The target was a glyoxalase-like domain-containing protein from Actinomycetota.

Target sequence: MSVRLGPLVVDAADPEALAAFWDAVLGSDARRRLLTFRPQQRPKITKNRVHPDLYVGDVTRLLDLGARVIREHDDWTTLADIEGNEFCAFARPDAGQAARVFAVCTDSDRPEELAAWWAAVVGAEVRPGPDGTPRWLHQSAGWGDLVWKFVRVDDDRVVPNRWQWSLDADIGVTVDPQGNAFSVRP

Starting minibinder sequence: MKKITLEELEKSYAEDMAKVLEVKAAGDKELAAKLFREMLEKADKARKRLPGGKELYNFDPRETDYKLMN

Predicted structure:
Amino acid sequence: MSVRLGPLVVDAADPEALAAFWDAVLGSDARRRLLTFRPQQRPKITKNRVHPDLYVGDVTRLLDLGARVIREHDDWTTLADIEGNEFCAFARPDAGQAARVFAVCTDSDRPEELAAWWAAVVGAEVRPGPDGTPRWLHQSAGWGDLVWKFVRVDDDRVVPNRWQWSLDADIGVTVDPQGNAFSVRP
Amino acid sequence: MKKITLEELEKSYAEDMAKVLEVKAAGDKELAAKLFREMLEKADKARKRLPGGKELYNFDPRETDYKLMN
Repeated sequence: MSVRLGPLVVDAADPEALAAFWDAVLGSDARRRLLTFRPQQRPKITKNRVHPDLYVGDVTRLLDLGARVIREHDDWTTLADIEGNEFCAFARPDAGQAARVFAVCTDSDRPEELAAWWAAVVGAEVRPGPDGTPRWLHQSAGWGDLVWKFVRVDDDRVVPNRWQWSLDADIGVTVDPQGNAFSVRP
Repeated sequence: MKKITLEELEKSYAEDMAKVLEVKAAGDKELAAKLFREMLEKADKARKRLPGGKELYNFDPRETDYKLMN
């Protein structure tokens, strides 16, 4: 029986306010399935090493809800939520009013190795990333059509991840081979 | 600009957040939201005063790899 991924666990200074923001962005049902929030009183001092990618109908709507633009790119916009957590928005004319998470991104200096390790745990198919190397997971148990993208970076982790994934069962460890902590939920 | 320690930043942040939660519990949602925004702005300015303070949103060129397929 494969272990299933559950919601992302998000550190929040104000869990109620952050949950309300993401309810407005995703719709309450999708938000409850994808994100849980836990109180954390430490300030954000580095970029997040885990973030979601969204399809949106209108980036301006996200600004009306309290997001702010970090950087504009040709095909997407990187925004910050009300607590400064970055997420990427891809405008699509056929997207509904609610945004939809289509991928979760995890930074790694050896993403192919980490992707293979997690694929074995959650029964995912490993597909090529943009450079052709095998580091994007499809059909991870529990995440359906969400793509788990392992993104190549050189930087060090200097604080625990503020966004982390969760599993529905104990696998004997709570930290992966590259130092990412993750949660276990019933 | 005078540098601070991470411990000083964390202590100030926790004190500010405790005040936000107190005001929120008292039912003044508008003031609580204002104080929360001020707390986050203060923490962002203070972060830059840490030894070796970094831009919060540095973008690595490799970040764009995963966007090319969308």

All structures and binding effects described here were predicted by computation, and none was measured.

The first variant, R62H/Y66D, was predicted to bind more tightly than the starting design. Binder position 62, in the C-terminal loop, made no lasting target contact as either residue. Further along the loop, Y66 had only grazed target P130. D66 instead formed a salt bridge with target R135, hydrogen-bonded to W136 and, through the backbone, to K149, and packed against P130, W136 and V151. A carboxylate suits this basic, donor-rich site and plausibly explained the gain, although neither mutation was tested alone. Both were carried forward in the new incumbent.

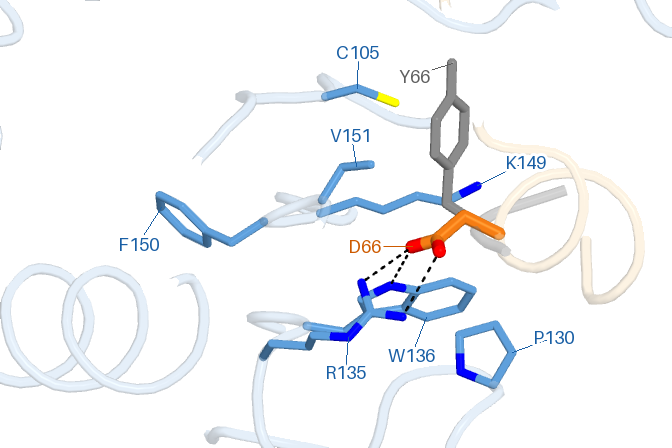
Y66D beside target R135, W136, K149 and V151, with the old side chain in gray, the new one in orange and target residues in blue. Only one of the repeated predictions is pictured each time, with dashes for its possible hydrogen bonds; some don't hold up in repeat predictions, and the text doesn't count them.

K24A, in the binder's first helix, was computed to be strongly unfavorable relative to the incumbent. K24 had formed a salt bridge with target D14, and the alanine variant could not be placed reliably on the target. Removing the positive charge probably released an anchor at this acidic loop.

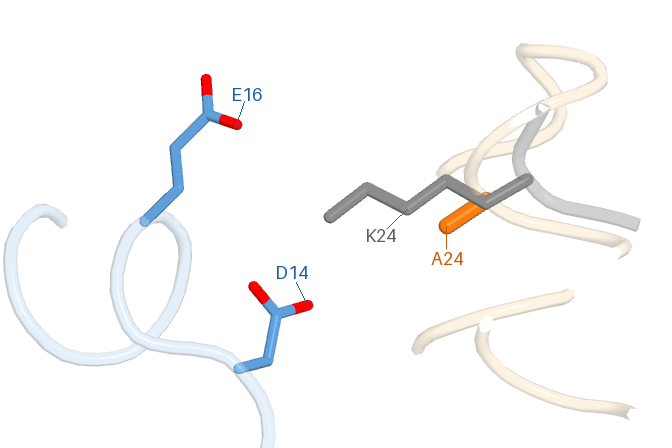
K24A overlaid on the incumbent's pose, with target D14 and E16.

The loop variant E63S underperformed in silico. E63 had hydrogen-bonded to target H51 and packed against C105 and V151, despite lying near the like charges of D53 and D107. Serine held no stable contact, the binder shifted, and its F59 lost target K44, T46 and E86. The reach of glutamate appeared to be worth more than any relief from charge repulsion.

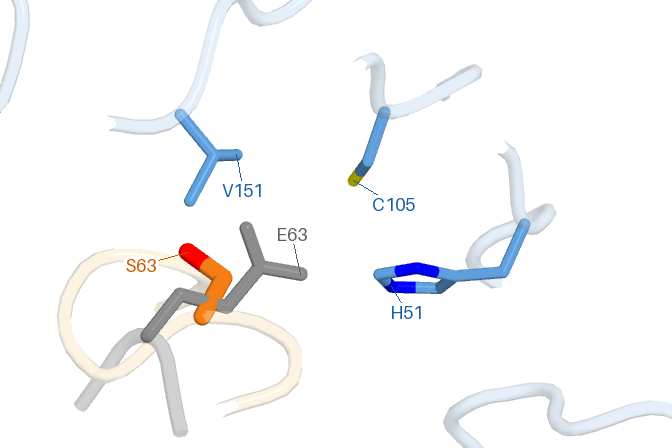
E63S with target H51, C105 and V151.

D60F was a poorer predicted binder than the incumbent. In the same loop, D60 had hydrogen-bonded to target H73 and T78 and packed against R71 and T78. Phenylalanine, whose ring cannot accept those bonds, retained only the packing on R71. The pose moved, and new contacts from binder Y57 to target K44, T46 and K47 evidently did not compensate.

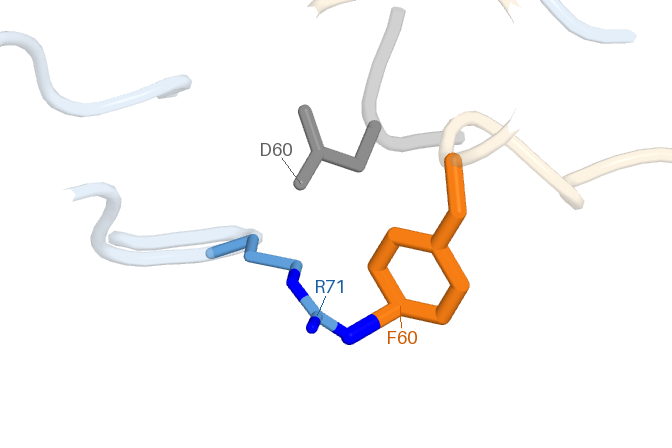
D60F near target R71, with the incumbent superposed on the new pose.

Changing two residues of the first helix, L6A/Y13F, was predicted to impair binding severely. Binder L6 had packed against target I45, and Y13 against Q41, R42 and P43 of the same target loop. The variant, with less hydrophobic bulk at one position and no hydroxyl at the other, had no dependable binding pose. This comparison could not separate the two effects.

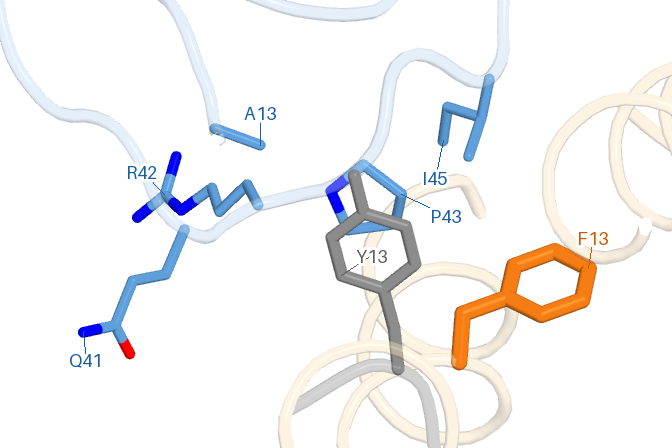
Y13F with target A13, Q41, R42, P43 and I45.

D60Y/M69F was predicted to bind more weakly than the incumbent. Tyrosine gave up the hydrogen bonds of D60 to target H73 and T78 and found no steady partner. Near the binder's C-terminus, M69 had rested on target P130, whereas F69 rested on F102 in a displaced pose. The contribution of M69F was unresolved, but the result agreed with D60F in suggesting that position 60 suited a small carboxylate better than an aromatic ring.

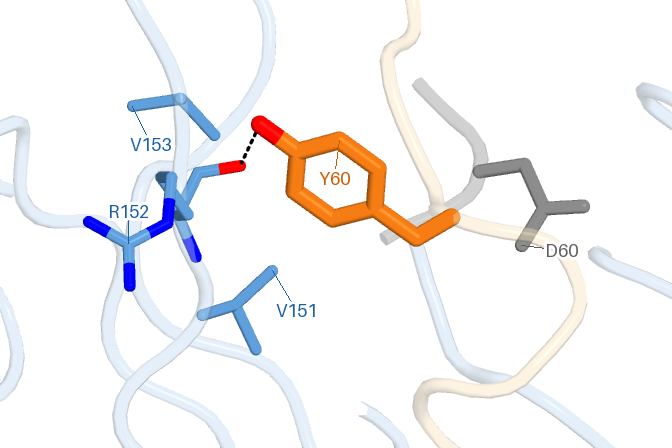
D60Y near target V151, R152 and V153, with the incumbent superposed on the new pose.

The conservative mutation L56V underperformed by a wide margin in silico. Binder L56, in the long loop after the second helix, had packed against target T46, and with valine the complex could not be modelled with confidence. Valine is shorter and branches next to the backbone, so it may have disturbed the loop's conformation as well as the contact.

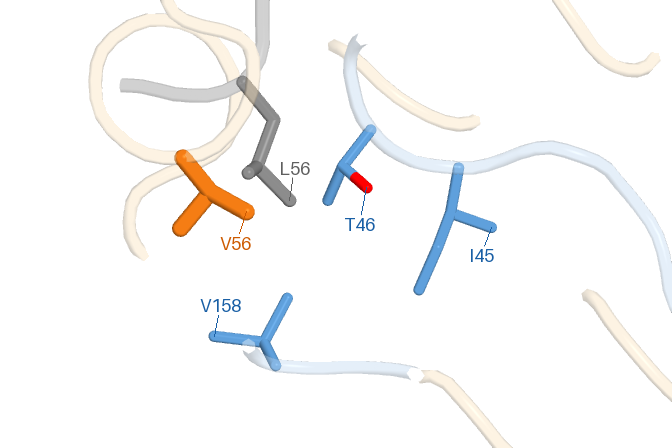
L56V with target I45, T46 and V158.

L40K, in the second helix, was computed to be highly unfavorable. Binder L40 had packed against target E83. Although a lysine might in principle pair with that glutamate, no credible pose emerged. The position probably required a nonpolar side chain, either to cover the aliphatic part of E83 or to support the binder's own helical packing.

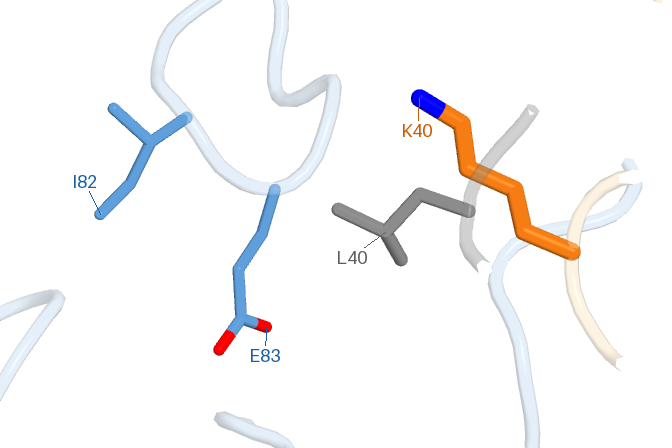
L40K with target I82 and E83.

E63T was also predicted to impair binding. Threonine kept none of the contacts that E63 had made with target H51, C105 and V151. Nearby, binder F59 came away from target K44 and T46, and binder D60 from R71. As with serine, a short hydroxyl side chain seemed unable to reach the target strands and steady the loop.

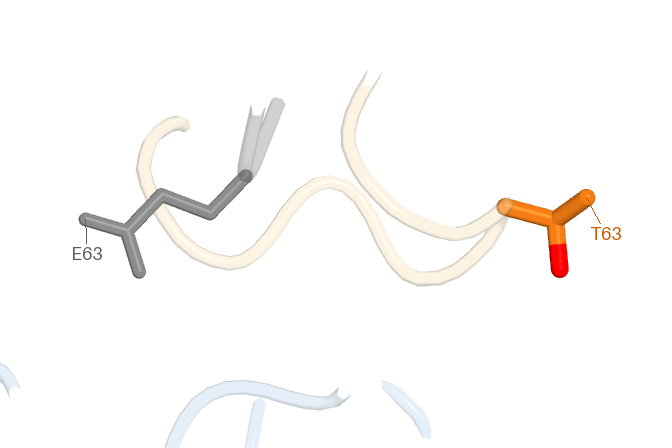
E63T with the incumbent superposed on the new pose and no target residue near enough to be drawn.

F36D was a much poorer predicted binder. From the second helix, F36 had packed against target A13, D14 and E83, and the aspartate variant lacked a reliable pose. The mutation removed a broad nonpolar surface and introduced a negative charge next to acidic target residues, and either change could have been responsible.

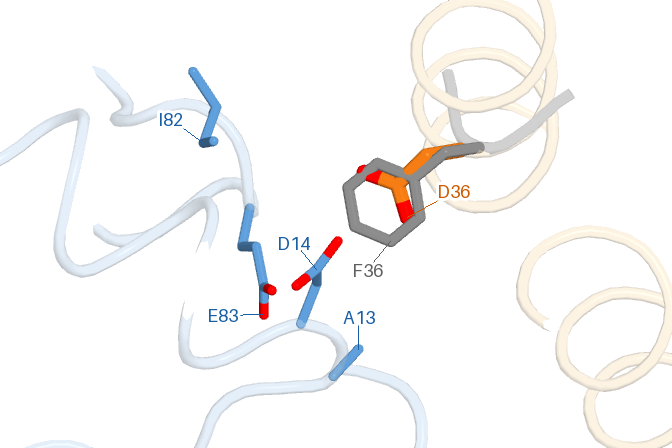
F36D overlaid on the incumbent's pose, with target A13, D14, I82 and E83.

L50N was predicted to bind far more weakly than the incumbent. Binder L50, in the loop just beyond the second helix, had made a hydrophobic contact with target I45. With asparagine there, the binder's placement became uncertain. A polar amide is a poor partner for isoleucine, and it may also have weakened packing within the binder.

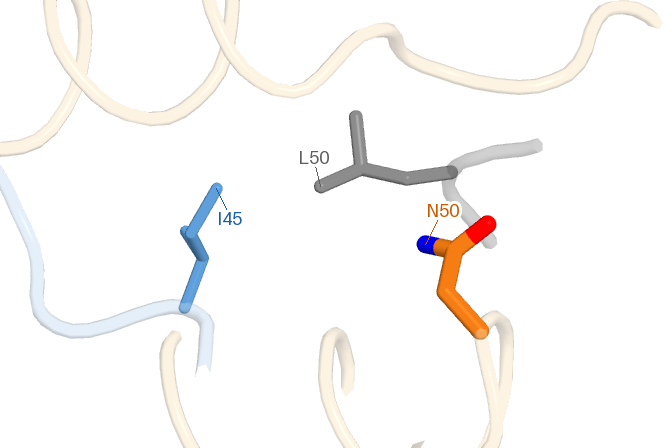
L50N overlaid on the incumbent's pose, with target I45.

L56A was computed to be unfavorable. Where leucine had packed against target T46, alanine only brushed I45, T46 and K47, and binder F59 lost its contacts with K44, T46 and K47. The penalty was smaller than for L56V even though more of the side chain was removed. Size alone therefore did not explain this position, and the branching of valine may have carried an additional cost.

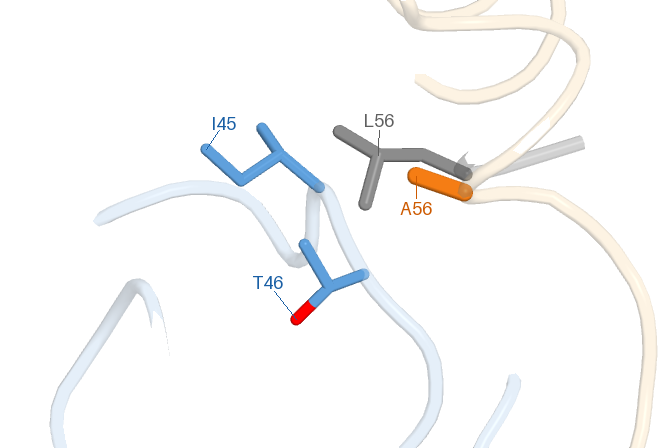
L56A with target I45 and T46.

L9I, an exchange of isomers in the first helix, greatly underperformed in silico. Both side chains packed against target P43, so the direct contact did not explain the result. Elsewhere, binder L50 lost target I45 and binder F59 lost K44 and T46, while K24 gained a salt bridge with target E16. The altered branching may have changed how the helices sat against the target loop.

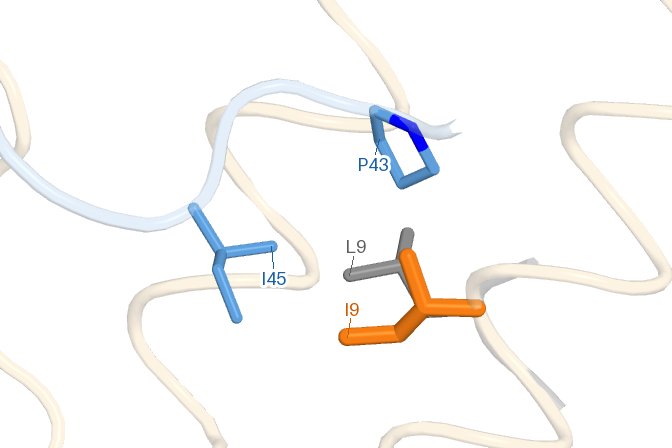
L9I with target P43 and I45.

Y13F on its own was predicted to impair binding severely. Binder Y13 had lain along target Q41, R42 and P43, and removing only its hydroxyl left no trustworthy pose. The tyrosine had shown no hydrogen bond to the target, so the contacts did not account for this sensitivity. The mutation was nevertheless sufficient to explain the outcome of L6A/Y13F, leaving the effect of L6A unknown.

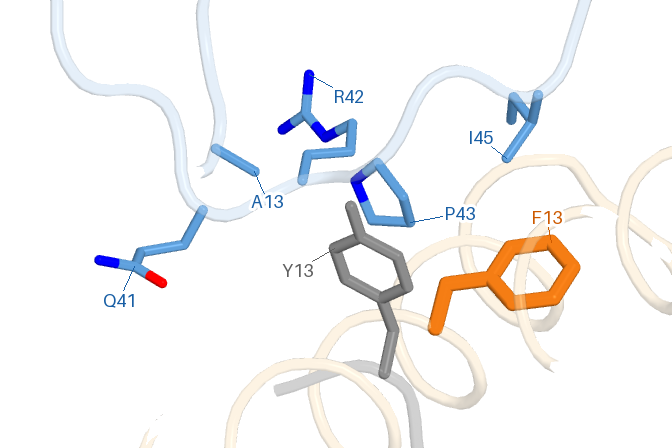
Y13F alone, with target A13, Q41, R42, P43 and I45.

At the binder's C-terminus, N70R yielded a poorer predicted binder. N70 had packed against target F90 and F102 and hydrogen-bonded to K149, whereas arginine settled on no target residue. Binder D60 also lost its interactions with target R71 and T78. A long cation was probably a worse fit than a compact neutral amide beside these aromatic rings and a lysine.

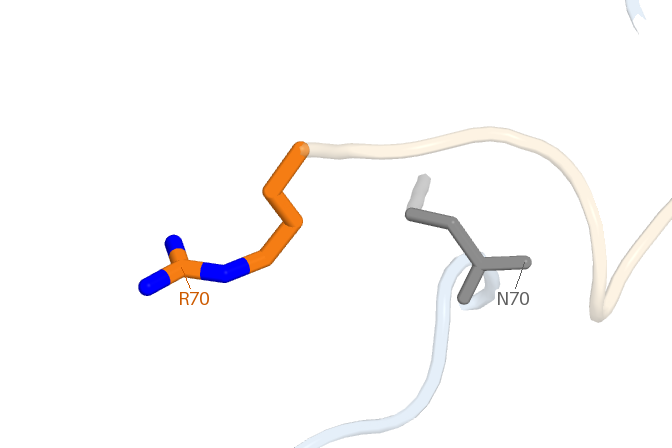
N70R with the incumbent superposed on the new pose and no target residue within drawing range.

E10F/N70D was predicted to bind more weakly than the incumbent. In the first helix, F10 kept the contact of E10 with target P43 and added R42. D70, however, lost the interactions of asparagine with target F90, F102 and K149 and only skimmed R92. Binder L50 and F59 also lost contacts with the target loop around I45. Together with N70R, this suggested a preference for a neutral residue at position 70, although E10F could have contributed to the decline.

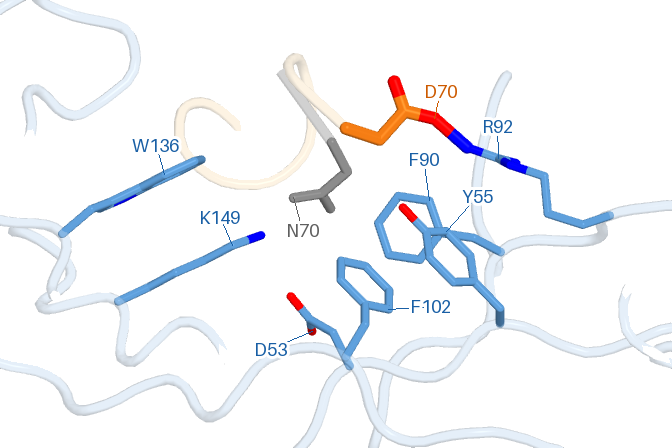
N70D with target F90, R92, F102 and K149 among the surrounding residues.

L6A/F36L was computed to be strongly unfavorable. Binder L6 had contacted target I45, and F36 had covered A13, D14 and E83. With both side chains reduced, no well-defined complex was obtained. Because leucine is uncharged, the result was compatible with a need for aromatic bulk at position 36, but L6A could equally have caused the loss.

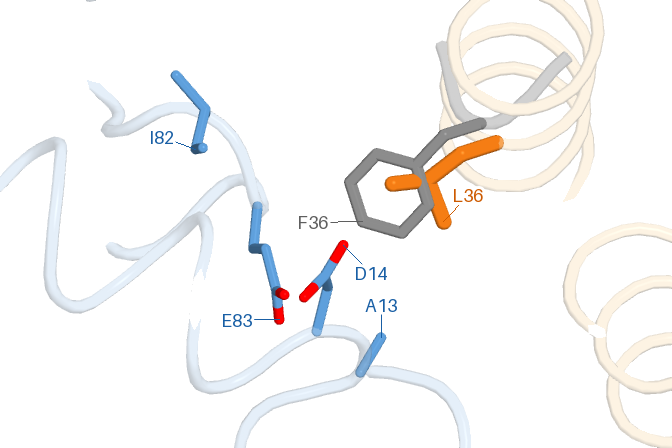
F36L with target A13, D14, I82 and E83.

The loop variant F59M outperformed the incumbent by a wide margin in silico and replaced it. F59 had packed against target K44, I45, T46, K47 and E86, and methionine kept only K44, I45 and T46. Neighboring binder Y57 gained packing on target I45, T46 and V158, while binder L6 and L50 left I45 and binder F36 left D14. The gain thus did not reflect broader contact at position 59 itself. More likely, the slimmer and more flexible side chain allowed the binder's loop to settle into a better arrangement.

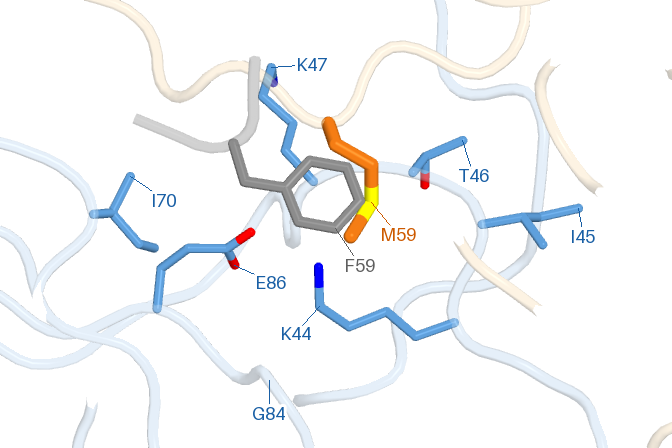
F59M with target K44, I45, T46, K47 and E86 among the nearby residues.

The best design overall was R62H/Y66D/F59M, which had a confidently modelled interface and was predicted to bind much more tightly than the starting design.

Final sequence: MKKITLEELEKSYAEDMAKVLEVKAAGDKELAAKLFREMLEKADKARKRLPGGKELYNMDPHETDDKLMN

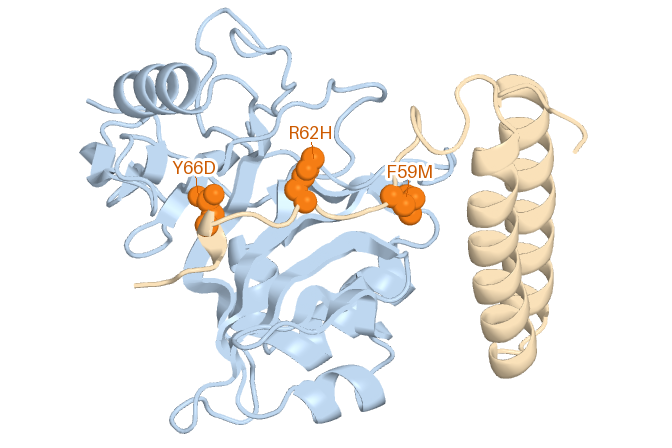
The final complex, with the target in pale blue, the binder in pale orange and side chains that differ from the start as orange spheres.

Overall, the predictions favored a binder that engaged the target's Q41–K47 loop with closely fitted, mostly nonpolar side chains. Binder L9 and Y13 covered the region around P43, and Y57 and a flexible M59 covered I45 and T46. Leucine was also preferred at binder positions 50 and 56, although in the final complex L50 no longer touched the target and L56 had moved to V158. At the acidic target patch formed by D14 and E83, the favored arrangement was a cation at binder position 24, with phenylalanine at 36 and leucine at 40.

Along the binder's C-terminal loop, the predictions favored polar residues matched to their partners. In the final complex, D60 paired with target R71, D66 with R135 and W136, and the unmutated K67 with D53. E63 and N70 were preferred to the replacements tried, although E63 had moved to target H73 and N70 had lost its contacts. The changes to avoid were aromatic residues at binder position 60, short side chains at 63, charge at 36, 40 or probably 70, a polar residue at 50, and removal of the lysine at 24. Even the conservative mutations L9I, Y13F and L56V carried large predicted penalties, suggesting that the target loop around P43 and T46 demanded exact side-chain structure as well as hydrophobicity.